Engineer: The site on this HTH luxR-type domain-containing protein mixes greasy helical side chains with polar groups and charged loops. How does an antibody Fv cover the first without stranding the others away from water?

The target: MSSKTPHEHRQTRDIVLSDRERQYLGLVARGKHPSHVALITGADETEVKDTLERVRNRLGAANLLNAVSIALLRGLIEQDA

The starting Fv: VH: EVTLKESGPALVKPTQTLTLTCTFSGFSLNGIWIGVGWIRQPPGKALEWLANIDYDDDKDYNPSLKNRLTISKDTSKNQVVLTMTNMDPVDTATYYCARVFLFGFDVWGQGTMVTVSS VL: DIQMTQSPSSLSASVGDRVTITCLASEDDDRIVAWYQQKPGKAPKLLIYAIDILQSGVPSRFSGSGSGTDYTLTISSLQPEDFATYYCQQSDWTTWTFGGGTKVEIK

A model of the two together, with the target as the first chain:
């Protein structure tokens, strides 16, 4: 089911995350700040932040923590550790 | 069915250490963003967050109380333990444990009354 | 240190009224906001999480919205069982903060 906020759309049913997007968002879901994600993955911090921002927008999320919640609810990233 | 239950109730003297145990069932601390937190509520007053512990043993404490709080878990017993040192009458409150899920507290225990008095 | 200023602290309303409760965050930062209902002698009950997502089993008359510093809980048509105290709660990367609560009473 979709939901909307005053600042953006919250839902599309057919969103698919790339392997990289799932990797970054999955680490954020485990409590890693984007700068830590960059350190863990060896990626450029700007690239990590840009990727996460694009995922946030595609999910219609108000912020990154909200994007994690949406992704978990929709099964786009793993709930189990 | 997910349930949590706080130990107690407790009567504690000023300066003593409070220990509360949360025993839960119907879930395990295995999932991302699954955790247990503690919240208290003085009579007639607002909710106040105390501490959380997650599946990965990451812990977060209310900054104003962090020097008095310790949170730990025993996953084999499905228990989370909160310790609060140097209790004072102002700490008299109902103490809740609750499941942390998706940055909220989705299931709460019934609460336990802790009274601090001479 | 993040503060959540919840307003009003109390309100009186009639069955069928539209009720709006506001929480203001002291900083404009990444956060998630949840809303809880609490009746006397009972533990709080989660209504809304992730700003605007309705918890399972909660009636659709409850809705959440907000961004940045301003967050709102709306009850579109107040029912007799909705007279209670409501709390907002924010979560950022490390700190969880409750608002001061709003008591909703029968007019």
């Amino acid at each position: 089911m979709s939901s909307k906020t005053p600042h953006e759309h919250r839902q599309t049913r057919d969103i698919v995350l790339s392997d990289r997007e799932r990797q970054y968002l999955g680490l954020v879901a485990r409590g890693k700040h984007p700068s830590h994600v960059a350190l863990i993955t060896g990626a450029d911090e700007t690239e990590v932040k840009d990727t996460l921002e694009r995922v946030r927008n595609r999910l219609g999320a108000a912020n990154l923590l909200n994007a994690v919640s949406i992704a978990l609810l929709r099964g786009l990233i793993e709930q189990d550790a | 069915e997910v349930t949590l239950k706080e130990s107690g109730p407790a009567l504690v003297k000023p300066t003593q250490t409070l220990t509360l145990t949360c025993t839960f069932s119907g879930f395990s601390l295995n999932g991302i963003w699954i955790g247990v937190g503690w919240i208290r509520q003085p009579p007639g007053k607002a909710l106040e967050w105390l501490a959380n512990i997650d599946y990965d043993d990451d812990k977060d404490y209310n900054p104003s109380l962090k020097n008095r709080l310790t949170i730990s878990k025993d996953t084999s017993k499905n228990q989370v333990v909160l310790t609060m040192t140097n209790m004072d009458p102002v700490d008299t409150a109902t103490y809740y444990c609750a499941r942390v899920f998706l940055f909220g507290f989705d299931v709460w225990g019934q609460g336990t009354m802790v009274t601090v008095s001479s | 240190d993040i503060q959540m200023t919840q307003s009003p602290s109390s309100l009186s309303a009639s069955v069928g009224d539209r009720v709006t409760i506001t929480c203001l965050a002291s900083e404009d930062d990444d956060r998630i906001v949840a809303w809880y209902q609490q009746k006397p002698g009972k533990a709080p009950k989660l209504l809304i999480y992730a700003i605007d997502i309705l918890q399972s089993g909660v009636p659709s008359r409850f809705s959440g919205s907000g961004s940045g510093t301003d967050y709102t809980l709306t009850i579109s048509s107040l029912q007799p069982e909705d007279f209670a105290t409501y709390y907002c709660q924010q979560s950022d990367w490390t700190t969880w903060t409750f608002g001061g609560g709003t008591k909703v009473e029968i007019k």

Analyst: That has to be judged position by position. Every structure and binding effect here comes from a prediction model, not a laboratory measurement. Each mutant is compared with the template, the best design so far, and numbering is sequential along each chain.

Engineer: If we introduce light-chain R31H, should we expect the binder to improve?

Analyst: No, expect no meaningful change, so the template stays. This CDR-L1 residue hydrogen-bonds to target N63 through its backbone, and histidine does the same. Light-chain I51 gains contact with target N66, to no evident benefit.

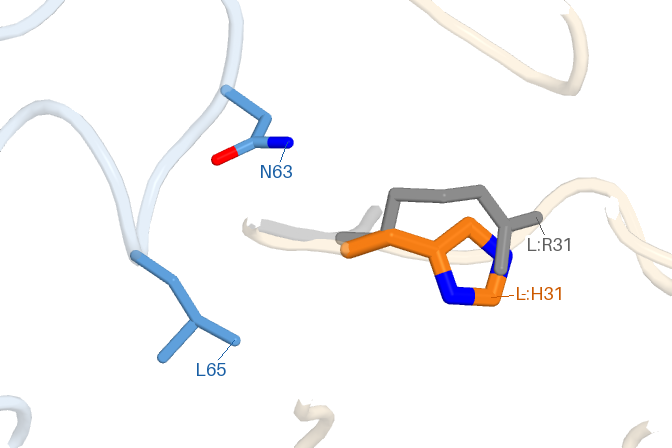
Light-chain R31H, with the old side chain gray, the new one orange, and target N63 and L65 blue. Here and below, any dashes link polar atoms that lie close in one sampled model; some don't hold up in repeat predictions, and the text doesn't count them.

Engineer: How do you rate light-chain I32E?

Analyst: Highly beneficial, by prediction, and it becomes the template. In CDR-L1, glutamate keeps isoleucine's packing against target L65 and N66 and adds hydrogen bonds to N66 and S69, plausibly satisfying polar groups that a hydrocarbon can only cover. Light-chain D30 also gains packing and a hydrogen bond with target L64, and heavy-chain D56 forms a salt bridge with target R30.

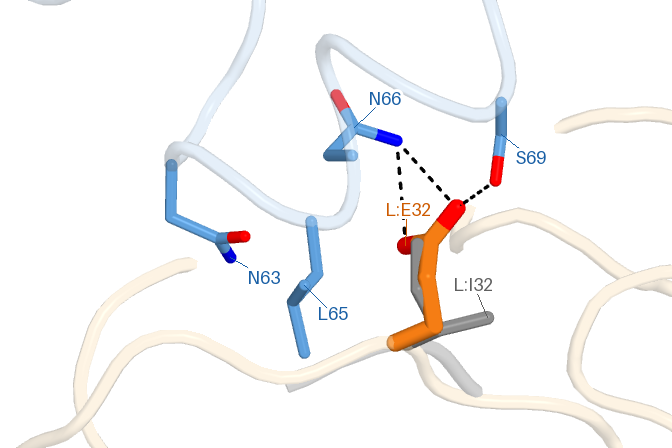
Light-chain I32E with target N63, L65, N66 and S69.

Engineer: Is heavy-chain Y55F an improvement or a regression?

Analyst: Neither; it is predicted on par and is not kept. The CDR-H2 tyrosine only grazes target A81, while phenylalanine rests against target R30 and A81, and heavy-chain I32 loses its A81 contact. The hydroxyl seems dispensable.

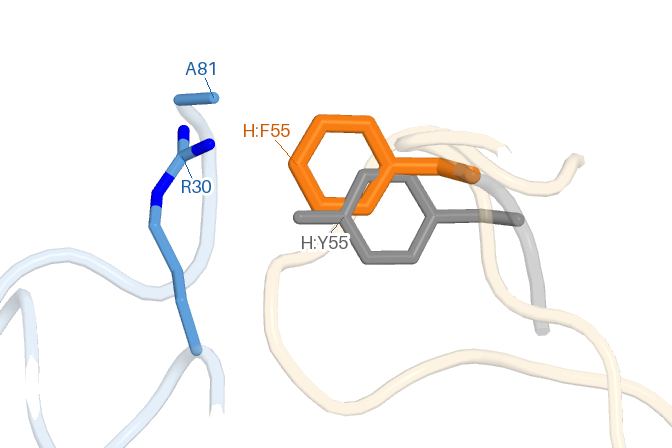
Heavy-chain Y55F with target R30 and A81.

Engineer: Does light-chain Y49F make this a weaker binder?

Analyst: Not weaker, just equivalent in the prediction, so tyrosine stays. Either ring at this framework position lies against target L73, suggesting that the contact needs no hydroxyl. Heavy-chain I32 also picks up target L72.

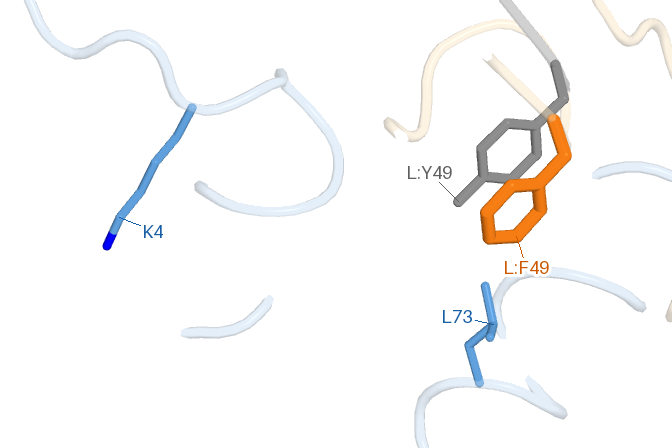
Light-chain Y49F with target K4 and L73.

Engineer: Should we expect light-chain D30W to improve things?

Analyst: No, expect a large decline. The CDR-L1 aspartate sits against target N63, L64 and L65 and hydrogen-bonds to the L64 backbone. Tryptophan also reaches target H33 but gives up that bond, and extra surface apparently cannot compensate. Losses elsewhere include the heavy-chain D56 salt bridge.

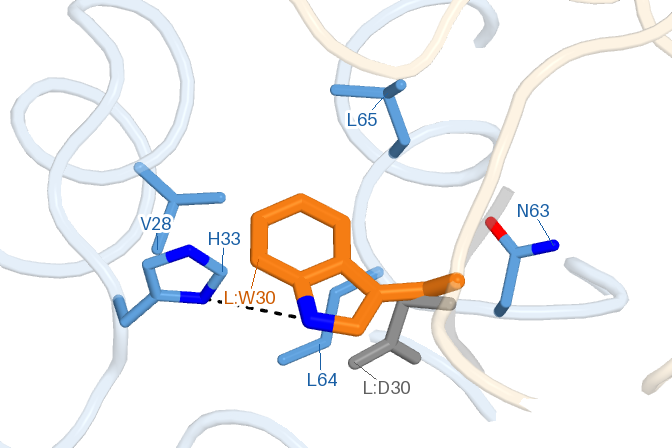
Light-chain D30W with target V28, H33, N63, L64 and L65.

Engineer: Rate light-chain R31T as a change to binding.

Analyst: Very harmful, the model predicts. The backbone bond to target N63 survives, though heavy-chain I32 leaves target A81 and the heavy-chain D56 bridge opens. Threonine branches right next to the backbone, which may suit this loop's shape poorly.

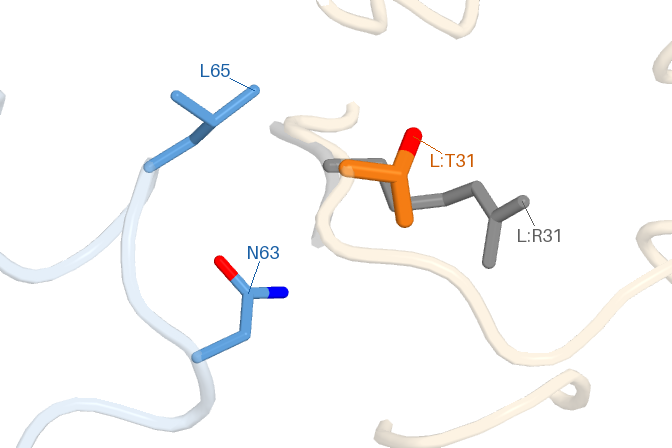
Light-chain R31T with target N63 and L65.

Engineer: Does heavy-chain Y55M improve on the template or fall behind it?

Analyst: Neither; predicted binding is level, and the template stands. Methionine meets target A81 more fully than tyrosine does, while heavy-chain I32 loses that contact. The position does not appear to need an aromatic ring.

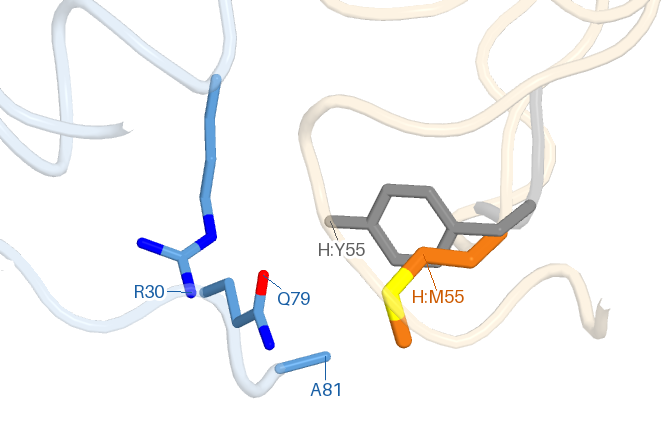
Heavy-chain Y55M with target R30, Q79 and A81.

Engineer: Can you tell me whether light-chain D30S weakens binding?

Analyst: Yes, the mutant is predicted to be weaker. Serine keeps the hydrogen bond to the target L64 backbone but no longer packs against that residue. Heavy-chain W33 loses its packing with target A29, and the heavy-chain D56 bridge goes. The hydrogen bond alone seems insufficient; aspartate's shape or charge may matter too.

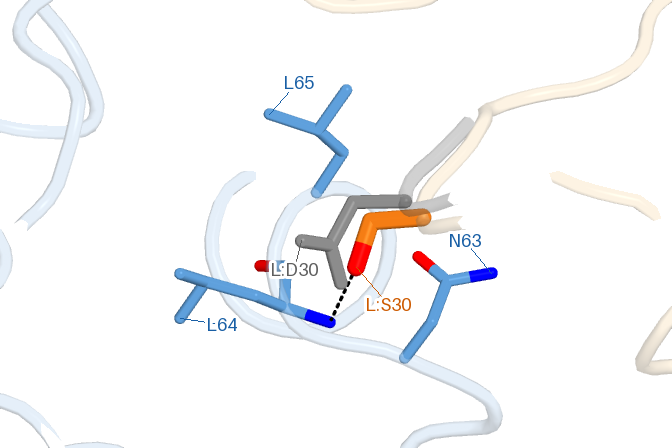
Light-chain D30S with target N63, L64 and L65.

Engineer: If we introduce light-chain R31Q, should binding improve?

Analyst: No, expect a decline. The backbone still bonds to target N63, but neighbouring light-chain D30 slips off target L65. Glutamine has no branch near the backbone, so branching cannot be all that matters here.

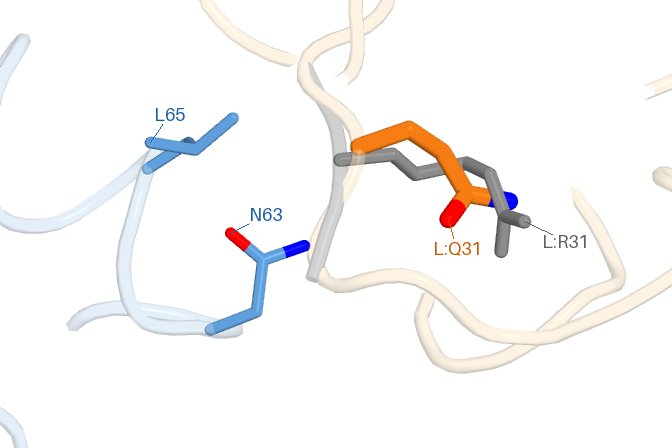
Light-chain R31Q with target N63 and L65.

Engineer: How would you rate heavy-chain I32H?

Analyst: Neutral, by prediction, so isoleucine stays. This CDR-H1 residue trades contacts with target Q79 and A81 for one with target R30, and light-chain W93 loses target P34. The exchange appears to come out even.

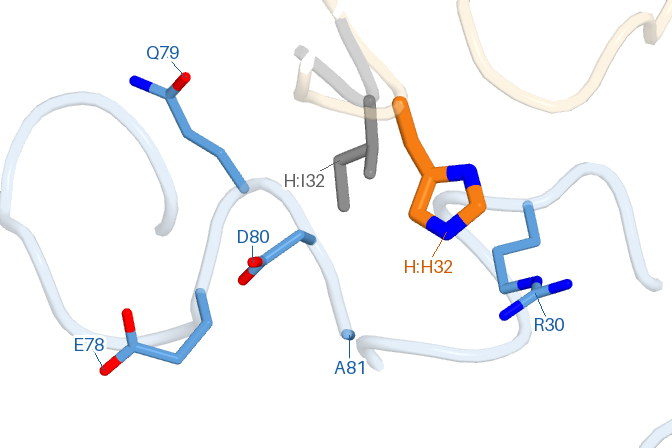
Heavy-chain I32H with target R30, E78, Q79, D80 and A81.

Engineer: Is light-chain I53L a step forward or back?

Analyst: Neither; it is modelled on par and is not adopted. Both isomers merely brush target L73 from CDR-L2. The heavy-chain D56 bridge and the contact of heavy-chain I32 with target A81 vanish here too, so those losses probably do not explain the earlier declines.

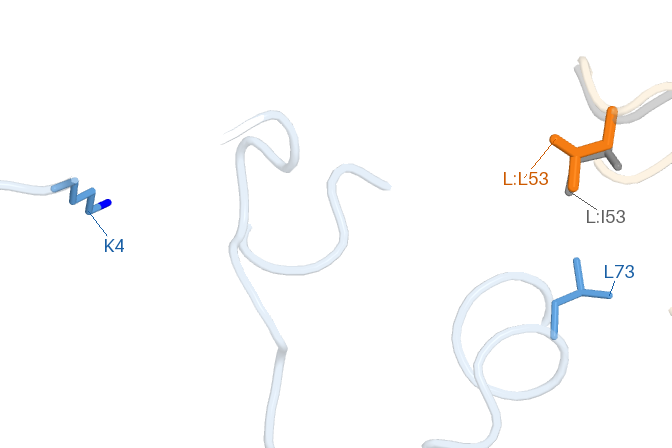
Light-chain I53L with target K4 and L73.

Engineer: I wonder whether light-chain R31V gives a weaker binder.

Analyst: Yes, a far weaker one, as predicted. The backbone bond to target N63 persists, while light-chain D30 loses target L65 and light-chain W93 loses target K32. Valine and threonine, both branched at the beta carbon, fare worst here, which suggests an effect on loop conformation. The contacts do not settle why histidine is tolerated and glutamine is not.

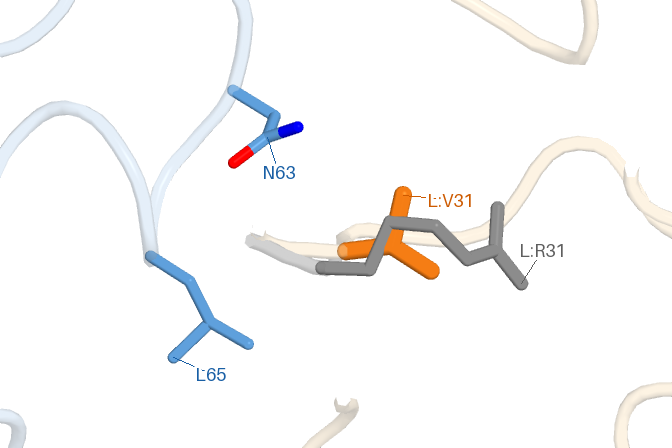
Light-chain R31V with target N63 and L65.

Engineer: With heavy-chain F103R, should we expect a better binder?

Analyst: Yes, improvement is expected, and this mutant becomes the template. The contacts do not explain it: the CDR-H3 phenylalanine lies against target L65 and V68, whereas arginine hardly reaches L65. Several other heavy-chain contacts also disappear, including the D56 bridge.

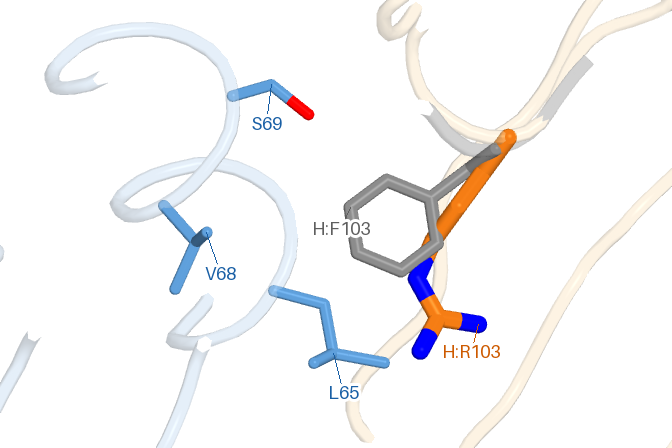
Heavy-chain F103R with target L65, V68 and S69.

Engineer: Rate heavy-chain G31K.

Analyst: Beneficial, according to the prediction, and it joins the template. Glycine in CDR-H1 scarcely meets target Q79. Lysine lies along Q79 and forms a salt bridge with target D80, so its reach and complementary charge probably supply the gain, although light-chain W93 loses contact with target G31.

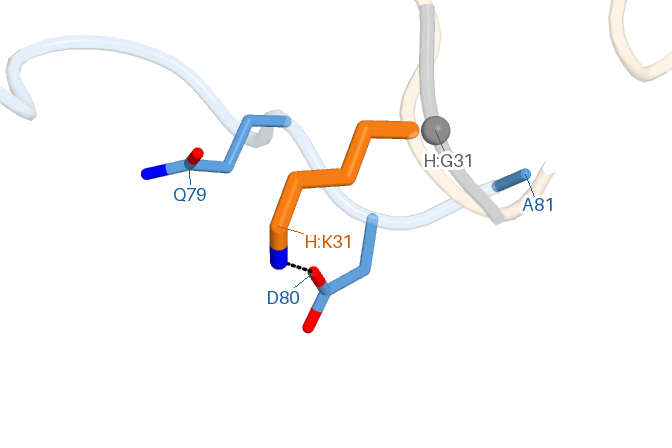
Heavy-chain G31K with target Q79, D80 and A81.

Engineer: Is light-chain A50Y an improvement or a regression?

Analyst: A large predicted regression. The CDR-L2 alanine hydrogen-bonds through its backbone to target N66. Tyrosine contacts target S69 and L73 but forfeits that bond. Heavy-chain L102 loses target S69, heavy-chain I32 loses target A29, and heavy-chain N30 loses its backbone bond to target A81. The ring's bulk seems to unseat the wider interface.

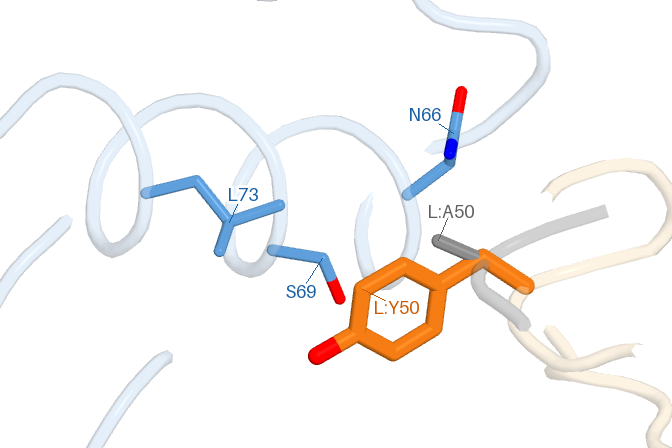
Light-chain A50Y with target N66, S69 and L73.

Engineer: Would heavy-chain R103V make the binder weaker?

Analyst: Yes, weaker in the model. Arginine rests against target L65 in the current template, while valine only skims L65 and S69. Heavy-chain W33 shifts from target Q79 to A29, L65 and V68, and light-chain D30 loses its bond to target L64. With phenylalanine and valine both trailing arginine, a long, charged side chain may suit this position better than a hydrophobic one.

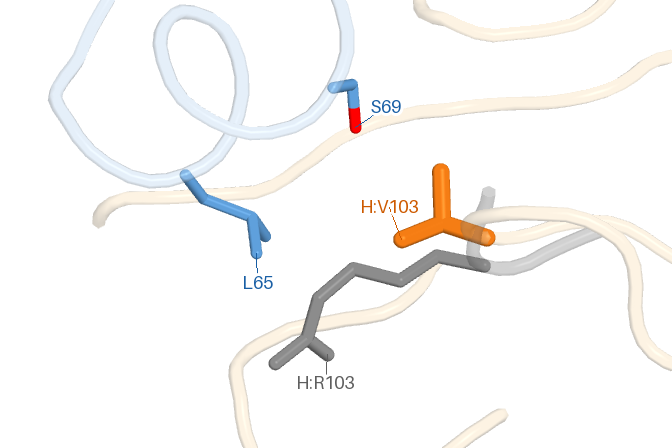
Heavy-chain R103V with target L65 and S69, the old binder laid onto the new pose.

Engineer: If we introduce heavy-chain L102W, should we expect a gain?

Analyst: No, expect a decline. The CDR-H3 leucine nestles against target S69, L72 and L73, and tryptophan keeps only the two leucines. A broad, rigid ring probably fits this helical surface less closely.

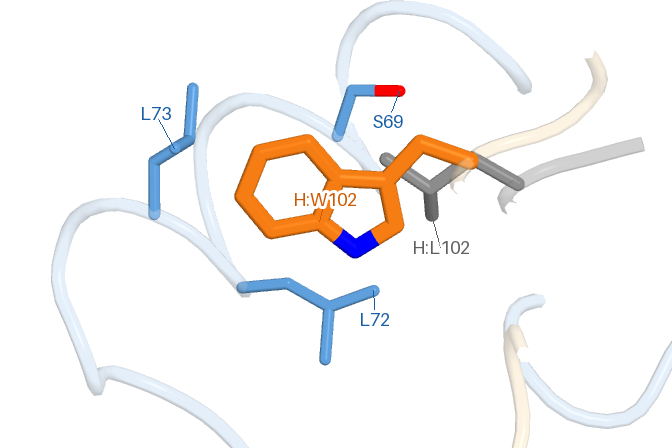
Heavy-chain L102W with target S69, L72 and L73.

Engineer: How does light-chain E32Q rate?

Analyst: Very harmful to predicted binding. Glutamine keeps the packing with target L65 and N66 and the hydrogen bonds to N66 and S69, so its own contacts do not explain the drop. Elsewhere, heavy-chain W33 rearranges, and heavy-chain L102 and R103 lose target S69 and L65, respectively. Since isoleucine also falls far behind glutamate, the charge probably matters, perhaps because a carboxylate accepts stronger hydrogen bonds than an amide.

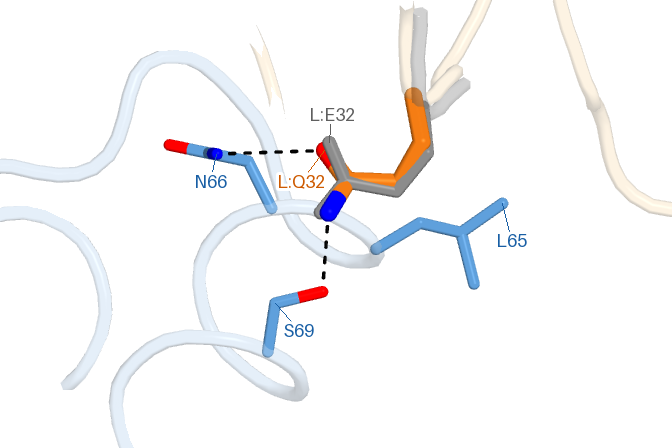
Light-chain E32Q with target L65, N66 and S69.

Engineer: Which design comes out best overall?

Analyst: The one carrying three substitutions: light-chain I32E, heavy-chain F103R and heavy-chain G31K. It is predicted to bind far better than the start, and its interface is modelled with confidence.

Its sequence: VH: EVTLKESGPALVKPTQTLTLTCTFSGFSLNKIWIGVGWIRQPPGKALEWLANIDYDDDKDYNPSLKNRLTISKDTSKNQVVLTMTNMDPVDTATYYCARVFLRGFDVWGQGTMVTVSS VL: DIQMTQSPSSLSASVGDRVTITCLASEDDDREVAWYQQKPGKAPKLLIYAIDILQSGVPSRFSGSGSGTDYTLTISSLQPEDFATYYCQQSDWTTWTFGGGTKVEIK

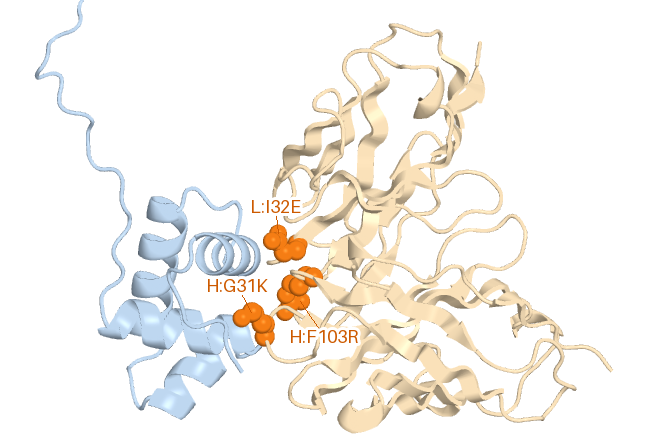
The whole final complex, with the target pale blue, the binder pale orange, and side chains that differ from the start as orange spheres.

Engineer: What does this target want from a binder?

Analyst: Along target N63 to S69, the predictions favor packing combined with well-placed polar groups. That means glutamate at light-chain 32 for target N66 and S69, aspartate at light-chain 30 for the target L64 backbone, arginine or histidine at light-chain 31, and a small alanine at light-chain 50.

Hydrophobic cover comes from heavy-chain L102 on target L72 and L73, and from light-chain W93 around target V28, P34, L64 and L65, though no mutant probes that tryptophan. At the target's tail, heavy-chain N30 and I32 make backbone hydrogen bonds, and lysine is favored at heavy-chain 31, opposite target D80. Arginine is preferred at heavy-chain 103, for unclear reasons.

Heavy-chain 32 and 55 and light-chain 49 and 53 tolerate the substitutions examined. The predictions argue against large rings at light-chain 30 and 50 or heavy-chain 102, beta-branched residues or glutamine at light-chain 31, and removing the negative charge at light-chain 30 or 32, even when the hydrogen bonds appear to survive.